Antibody Fv design against the phosphocarrier protein HPr

Target, HPr from Eubacteriales: MKEFTYQIREQNGIHARPAAQLVKEAQKFSSDLTVEKDGRSANLKKLFALMALNVRCGDKVVLSVSGPDEQNAMQSLKTFFQEYL

Starting Fv: VH: EVQLVQSGAEVKKPGASVKVSCKASGYTFADYWMYWVRQAPGQGLEWIGEILPVIGWTNFNEKFKSRATLTVDTSTSTAYLELSSLRSEDTAVYYCARPSPDDYWGQGTLVTVSS VL: DIQMTQSPSSLSASVGDRVTITCKASQNVHLYLAWFQQKPGKAPKGLIYSASNLQSGVPSRFSGSGSGTDFTLTISSLQPEDFATYYCQQSFYLPWTFGQGTKVEIK

The predicted pose of the binder on its target:
């Protein structure tokens, strides 16, 4: 399992556009990929679960990845968050 | 088990339109991106575009963007590709697919465009 | 569009041979490279995703390696059922693009 903590910089947080793209990135991997905010977590492969977290600018989130392709999956998630969120 | 079952073969004249269906089962259809590719006889694979069913958001290969339409009906778990203004070079097998790592493909739909 | 160039375009090999197919991307696609097998009249079947991860149910004689622009699919000991056409595909840039294919025939 791998973890990564990140503070959201995107003005509108994880809104519909970045959420749909993040879901597409997550669906490329077989690992379990989750994001956690304030003790609540969401499966990154499910758009409505992700949006229900209501992640906003300034929120700190923890990304967790566990599975057979976790190394590549974490690298992809880090790149996405750093570039777009 | 995941299945993608496509509509049957079509024969069309130049200038017509075709609408290929892809019925999904065995997973939550609305949640997963689906993409479409085609393969002309004896040729390689060409990506047409993709759709996220839950919100209907699409991306297209610019080559097809003016003639291709991707839609879904989530109540029947069915995706559709419509290609208009058909030409003979649009003769191909058209596939729907779910992206890796769960590699699921429809069986393909042959569309033949001839006068 | 990112051009994907496979080498060779075709090859003949015997059962038991080690087969190597290469794929070169015109720009850096990182690890976003998949390999597919296709038999006549059938849909493509995924073998490798993310450059080196074996799809579920794919025999361990298949392996993938590489990153960036240069990728390799290897079949360590060719079997009769492996005679097919093989495609690489990048998924980093839209549109997603495929290599032209490599046909593997029995000698």

Binder residues carry H: or L: for the heavy or light chain, target residues have no prefix, and numbering is sequential along each chain. The site was largely helical. The starting heavy chain covered the face from Arg17 to Gln27 and the hydrophobic pair Leu47 and Phe48, while the light chain met Glu25, Lys28, Asp69, Asn72 and Ser76. All structures and effects came from comparing computed predictions, and none was measured.

1. In our computational screen, H:Leu52→Ile with L:Tyr32→His was predicted to leave binding about unchanged, and the starting design remained the baseline. Histidine kept the hydrogen bonds to Glu25 and Ser76 without tyrosine's packing, while isoleucine left Ala20 and only grazed Leu47. Similar side chains seemed tolerable at both positions.

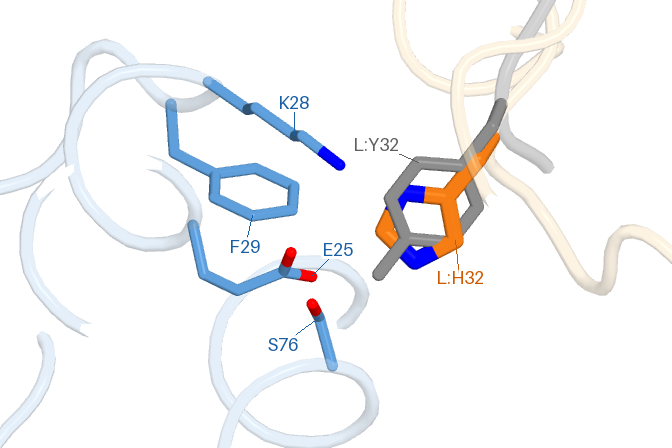
L:Tyr32→His beside Glu25, Lys28 and Ser76, with the old side chain gray, the new one orange and target residues blue. Throughout, dashed lines are the polar contacts of just the one model drawn; the text goes by what most predictions agree on, which may be fewer bonds.

2. Upon H:Tyr32→Asn, H:Leu52→Lys, H:Ile55→Gly and L:Asn53→Arg, the complex was predicted to form far less readily. No reliable pose emerged. The original heavy-chain residues had rested against Gln27, Ala20 and Leu47, and L:Asn53 had bonded to Asn72. Replacing hydrophobic CDR-H2 side chains with a charge and a gap may have contributed.

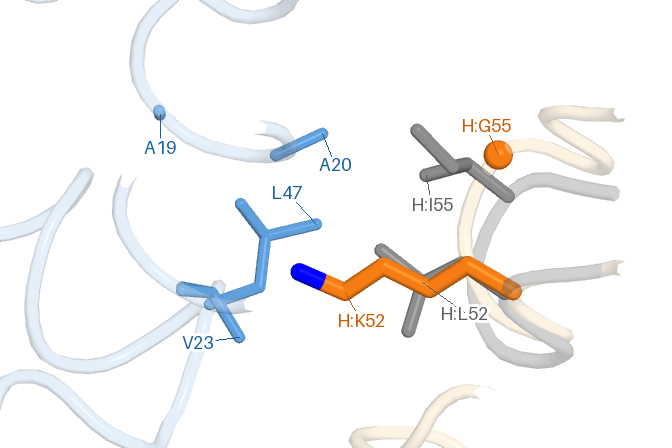
H:Leu52→Lys and H:Ile55→Gly, laid onto the baseline pose near Ala20 and Leu47.

3. Binding was examined for the variant with H:Asp31→Gly, H:Trp33→Leu, L:Ser50→Tyr and L:Asn53→Ile, and the prediction was a large loss relative to the baseline. The Fv could not be placed with confidence. The mutations removed the carboxylate paired with Lys46, the indole lying against Ala20 and Lys24, and side chains bonded to Asn72, any of which might have mattered.

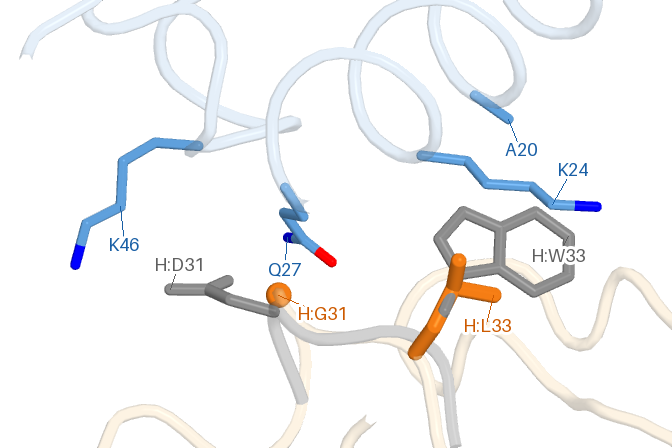
H:Trp33→Leu and H:Asp31→Gly with Ala20, Lys24, Gln27 and Lys46.

4. Here H:Trp57→Tyr and H:Ser100→Gly were examined. Predicted binding was greatly enhanced, and this candidate became the baseline. In CDR-H2, tyrosine kept the packing against Arg17 and Ala20, gave up Gln21 and added a hydrogen bond to Arg17. Glycine in CDR-H3, like serine, only brushed the target. Elsewhere L:Phe92 reached Thr79, while L:Tyr32 lost its Glu25 bond and Lys28 contact. A smaller ring or a freer loop may have let the Fv settle better.

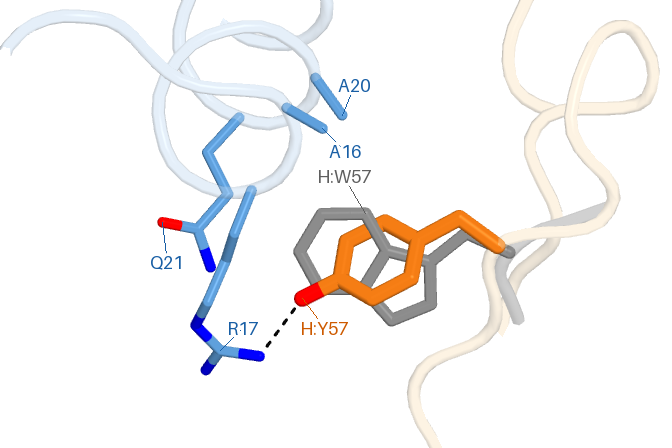
H:Trp57→Tyr beside Arg17, Ala20 and Gln21.

5. With H:Ile55→Tyr and L:Ser50→Gly, predicted affinity decreased sharply. Isoleucine had touched both Leu47 and Phe48, whereas tyrosine exchanged Phe48 for Ala16. Glycine preserved the backbone bond to Asn72 but lost serine's contact with Phe29. Poorer packing against either phenylalanine could have been responsible.

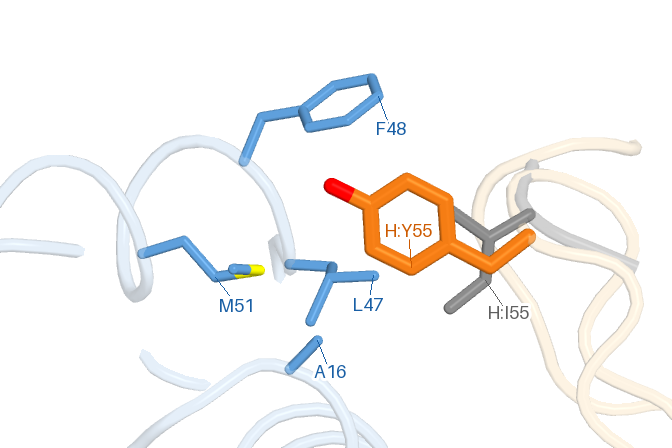
H:Ile55→Tyr among Ala16, Leu47 and Phe48.

6. In the screen, H:Glu50→Gln, L:Leu31→Tyr, L:Tyr32→Lys and L:Ser50→Ala were predicted to weaken binding greatly. The pose was uncertain. Glutamine could not supply the charge that had paired with Lys24, and the light-chain mutations altered a surface fitted to Glu25, Phe29, Asn72, Gln75 and Ser76.

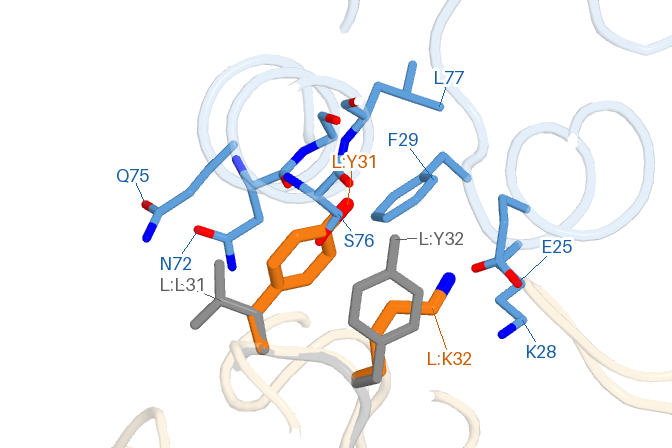
L:Tyr32→Lys and L:Leu31→Tyr, laid onto the baseline pose near Glu25, Asn72, Gln75 and Ser76.

7. Upon H:Tyr57→Leu and L:Ser52→Asn, the modelled complex formed about as readily, and the baseline stood. Leucine still lay against Arg17 without bonding to it, and asparagine took over serine's hydrogen bond to Asn72. This suggested that the tyrosine's bond to Arg17 was dispensable.

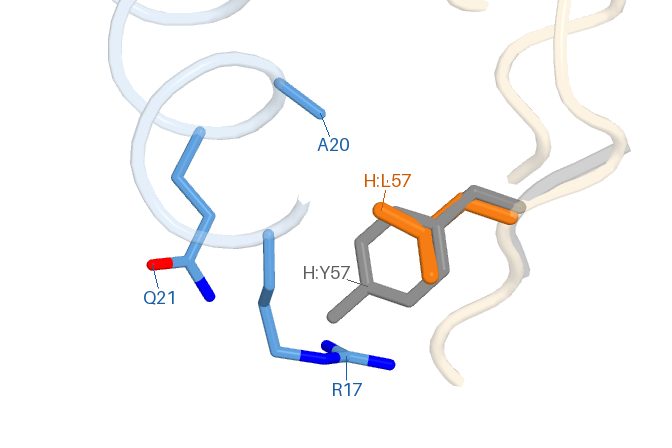
H:Tyr57→Leu beside Arg17, Ala20 and Gln21.

8. For the L:Ser52→Arg and L:Ser91→Glu variant, the computed result was a large loss of binding. Arginine dropped the bond to Asn72. Glutamate replaced serine's hydrogen bonds to Lys28 with a salt bridge, while L:Trp96 lost contact with that lysine and L:Leu31 with Asn72. The longer side chains may have disturbed a close fit that charge pairing could not make up for.

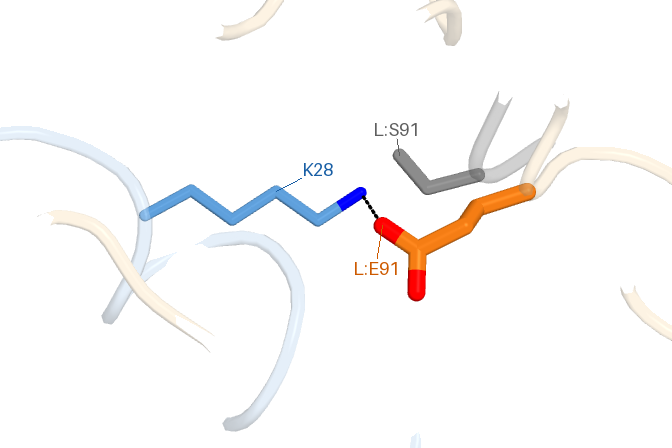
L:Ser91→Glu next to Lys28.

9. Here H:Tyr57→Phe, H:Gly100→Asn, L:His30→Tyr and L:Trp96→Leu were examined. Predicted binding was diminished. Leucine lost tryptophan's packing against Lys24 and Lys28, asparagine only skimmed Gln27, and L:Tyr30 kept the Thr79 contact. Phenylalanine lacked the Arg17 bond, but so had candidate 7, making the lost indole or glycine a likelier cause.

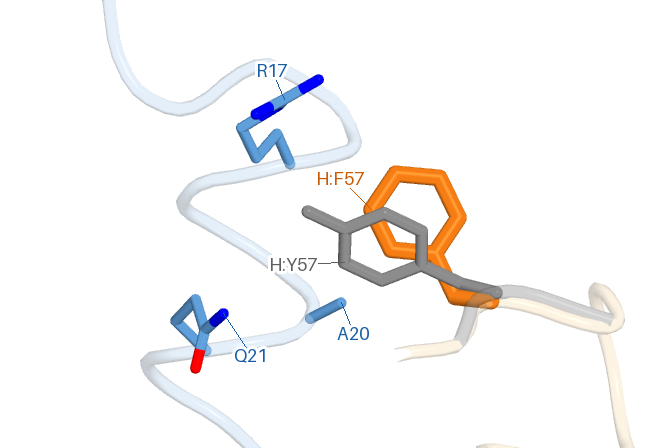
H:Tyr57→Phe with Arg17, Ala20 and Gln21.

10. The H:Trp33→Asp and L:Phe92→Arg variant's predicted affinity decreased steeply. Both new residues made salt bridges, aspartate to Lys24 and arginine to Glu83. However, tryptophan's packing and hydrogen bond at Ala20 disappeared, as did phenylalanine's packing against Thr79 and Tyr84. Charged groups are costly to strip of water, and here they seemed poor substitutes for aromatic surface.

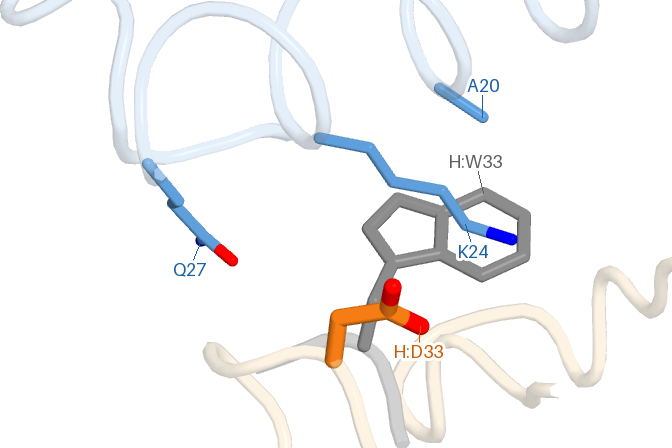
H:Trp33→Asp beside Ala20, Lys24 and Gln27.

11. H:Pro101→Asp, L:Leu31→Ala, L:Ser52→Asn and L:Ser91→Gln were predicted to weaken binding severely. Aspartate stayed against Phe29 and Ser30 and made a backbone bond with Lys28, and asparagine held Asn72. Alanine fell short of Asn72 and Gln75, while glutamine lost serine's side-chain bond to Lys28. Those losses, or the removal of proline's rigidity, may explain the result.

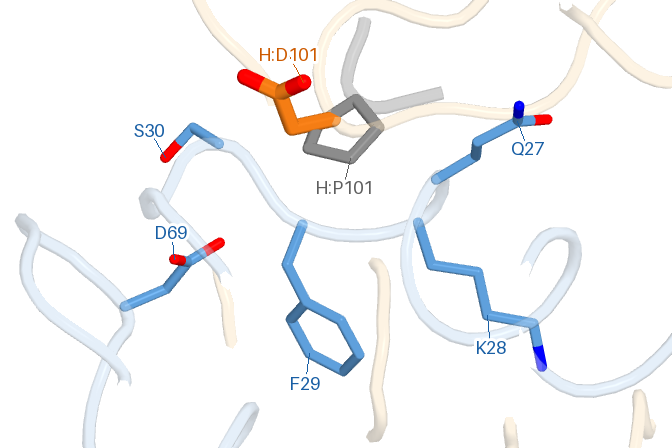
H:Pro101→Asp near Lys28, Phe29 and Ser30.

12. Upon H:Asp31→Ser, L:Tyr32→Gly, L:Tyr49→Phe and L:Ser50→Gly, the complex was expected to form far less readily. With no dependable pose, only the removals could be read: the charge facing Lys46, the ring against Glu25 and Ser76, the framework hydroxyl bonded to Asp69 and the side chain touching Phe29.

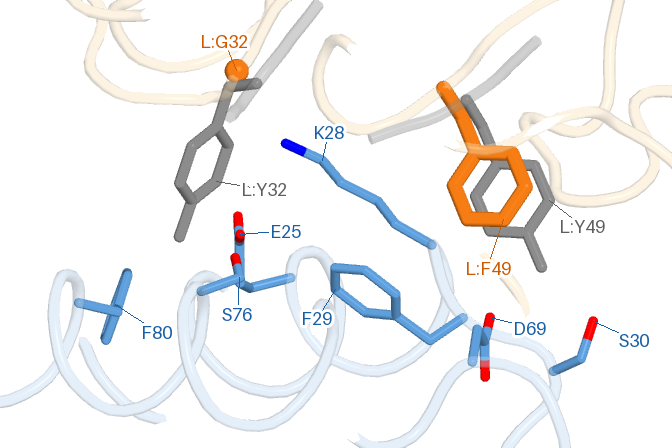
L:Tyr49→Phe and L:Tyr32→Gly with Glu25, Phe29, Asp69 and Ser76.

13. Binding was examined for H:Val54→Leu, H:Pro99→Leu, L:Tyr93→Arg and L:Leu94→Tyr together, and the prediction was a gain, making this the new baseline. H:Leu54 spanned Leu47 and Phe48, where valine had reached only Phe48. In CDR-L3, L:Tyr94 hydrogen-bonded to Gln21 and Lys24, where leucine had hardly made contact. H:Leu99 had no stable contact, and L:Arg93 merely grazed Tyr84. Elsewhere H:Asn59 gained a bond to Arg17 and H:Trp33 lost its bond to Gln27. The longer reach of H:Leu54 and L:Tyr94 plausibly helped, though neither was tested alone.

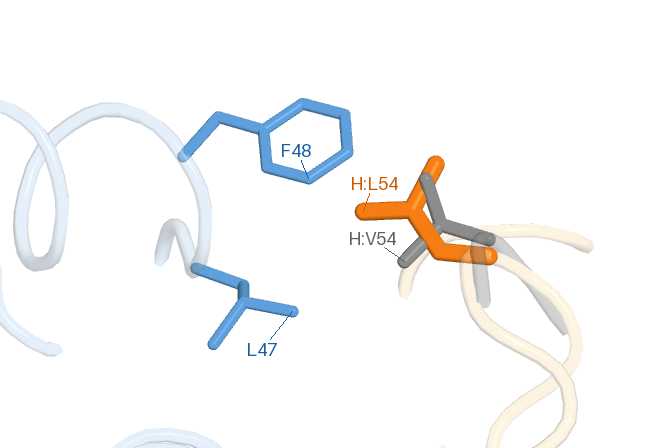
H:Val54→Leu beside Leu47 and Phe48.

14. Here H:Pro101→Thr, L:Tyr32→Arg, L:Ser50→Gly and L:Phe92→Asn were examined. Modelled binding was greatly diminished, and no trustworthy pose remained. Proline had touched the target only lightly, but serine had engaged Phe29 and Ser76, and the aromatic rings had covered Glu25, Ser76, Thr79 and Glu83. Losing that light-chain surface was a plausible cause.

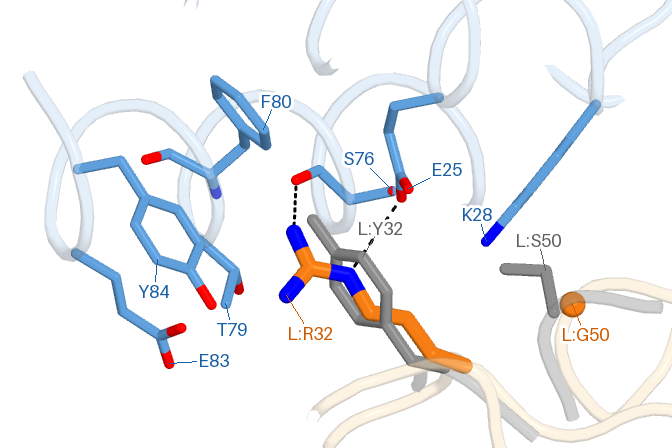
L:Tyr32→Arg and L:Ser50→Gly near Glu25, Ser76 and Thr79.

15. With H:Leu52→Phe, H:Ile55→Tyr, L:Tyr49→Arg and L:Ser52→Ile, computed affinity decreased greatly. Phenylalanine added contact with Leu47, but H:Leu54 lost it, and H:Tyr55 again missed Phe48. Arginine bonded to the Lys28 backbone while leaving Phe29 and Asp69, and isoleucine touched Asn72 without a hydrogen bond. Crowding in CDR-H2 and lost polar contacts may both have counted.

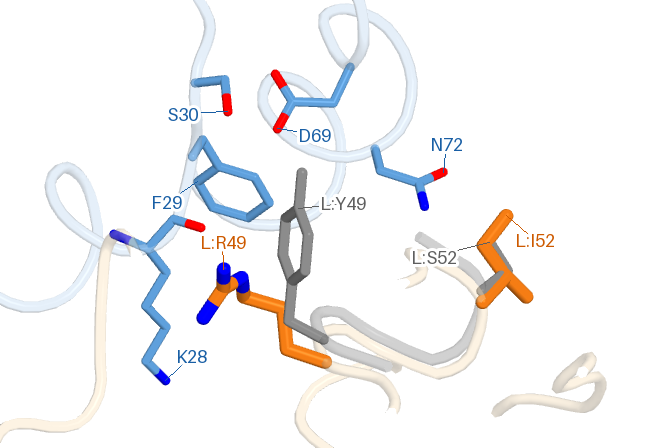
L:Tyr49→Arg and L:Ser52→Ile with Lys28, Phe29, Asp69 and Asn72.

16. In the screen, H:Trp33→Phe, H:Tyr35→Trp, H:Leu52→Val and H:Tyr57→Asp were predicted to leave binding about unchanged, so they were not carried forward. Phenylalanine kept the packing against Ala20 and Lys24 without the indole's hydrogen bond. H:Trp35 lost Lys24, valine made only faint contact, and aspartate formed a salt bridge with Arg17. Set beside candidate 10, this suggested that the ring of H:Trp33 mattered more than its bond, although gains and losses may have cancelled.

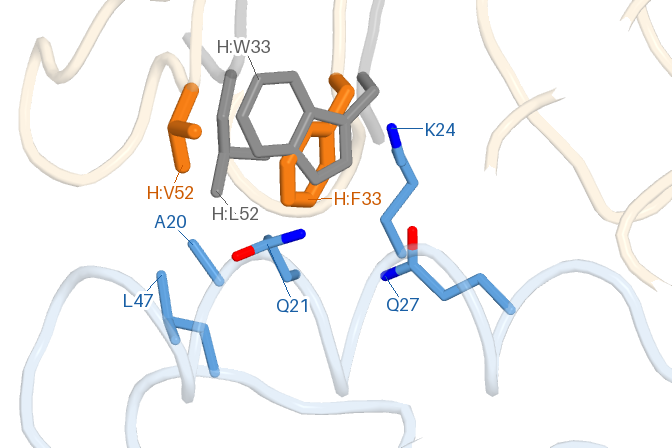
H:Trp33→Phe and H:Leu52→Val near Ala20, Lys24 and Leu47.

Candidate 13 was the best overall and was predicted to bind far better than the start. It carried H:Val54→Leu, H:Trp57→Tyr, H:Pro99→Leu, H:Ser100→Gly, L:Tyr93→Arg and L:Leu94→Tyr.

Final Fv: VH: EVQLVQSGAEVKKPGASVKVSCKASGYTFADYWMYWVRQAPGQGLEWIGEILPLIGYTNFNEKFKSRATLTVDTSTSTAYLELSSLRSEDTAVYYCARLGPDDYWGQGTLVTVSS VL: DIQMTQSPSSLSASVGDRVTITCKASQNVHLYLAWFQQKPGKAPKGLIYSASNLQSGVPSRFSGSGSGTDFTLTISSLQPEDFATYYCQQSFRYPWTFGQGTKVEIK

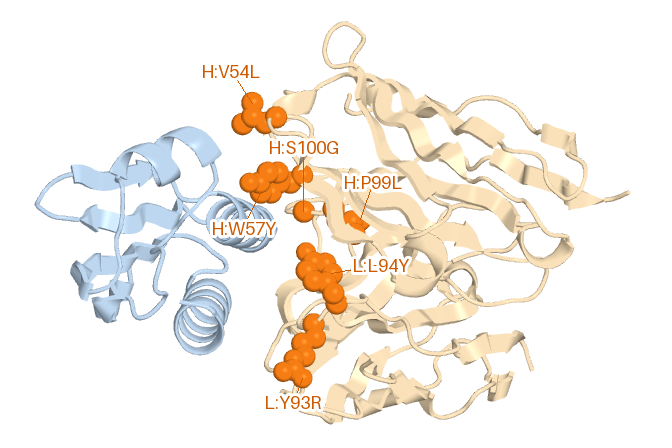
The final complex, with the target pale blue, the binder pale orange and side chains that differ from the start as orange spheres.

Because mutations always came in groups, preferences at single positions remained inferences. On the heavy chain, the predictions favored aliphatic side chains at H:54 and H:55 against Leu47 and Phe48, a modest hydrophobic one at H:52, and an aromatic ring at H:33 over Ala20 and Lys24. The acids H:Asp31 and H:Glu50 were best kept opposite Lys46 and Lys24. H:Tyr57 with H:Gly100 was favored, although H:57 also appeared to accept leucine or aspartate beside Arg17.

On the light chain, the predictions favored rings at L:32, L:92 and L:96, leucine at L:31, and tyrosines at L:49, facing Asp69, and L:94, facing Gln21 and Lys24. Small polar residues suited L:50, L:52 and L:53 around Asn72, and L:91 at Lys28. The predictions went against candidates that put glycine at H:55, L:32 or L:50, tyrosine at H:55 or a longer side chain at L:91, and against those that traded the ring at H:33, L:32, L:49 or L:92 for a charge, even when a salt bridge formed.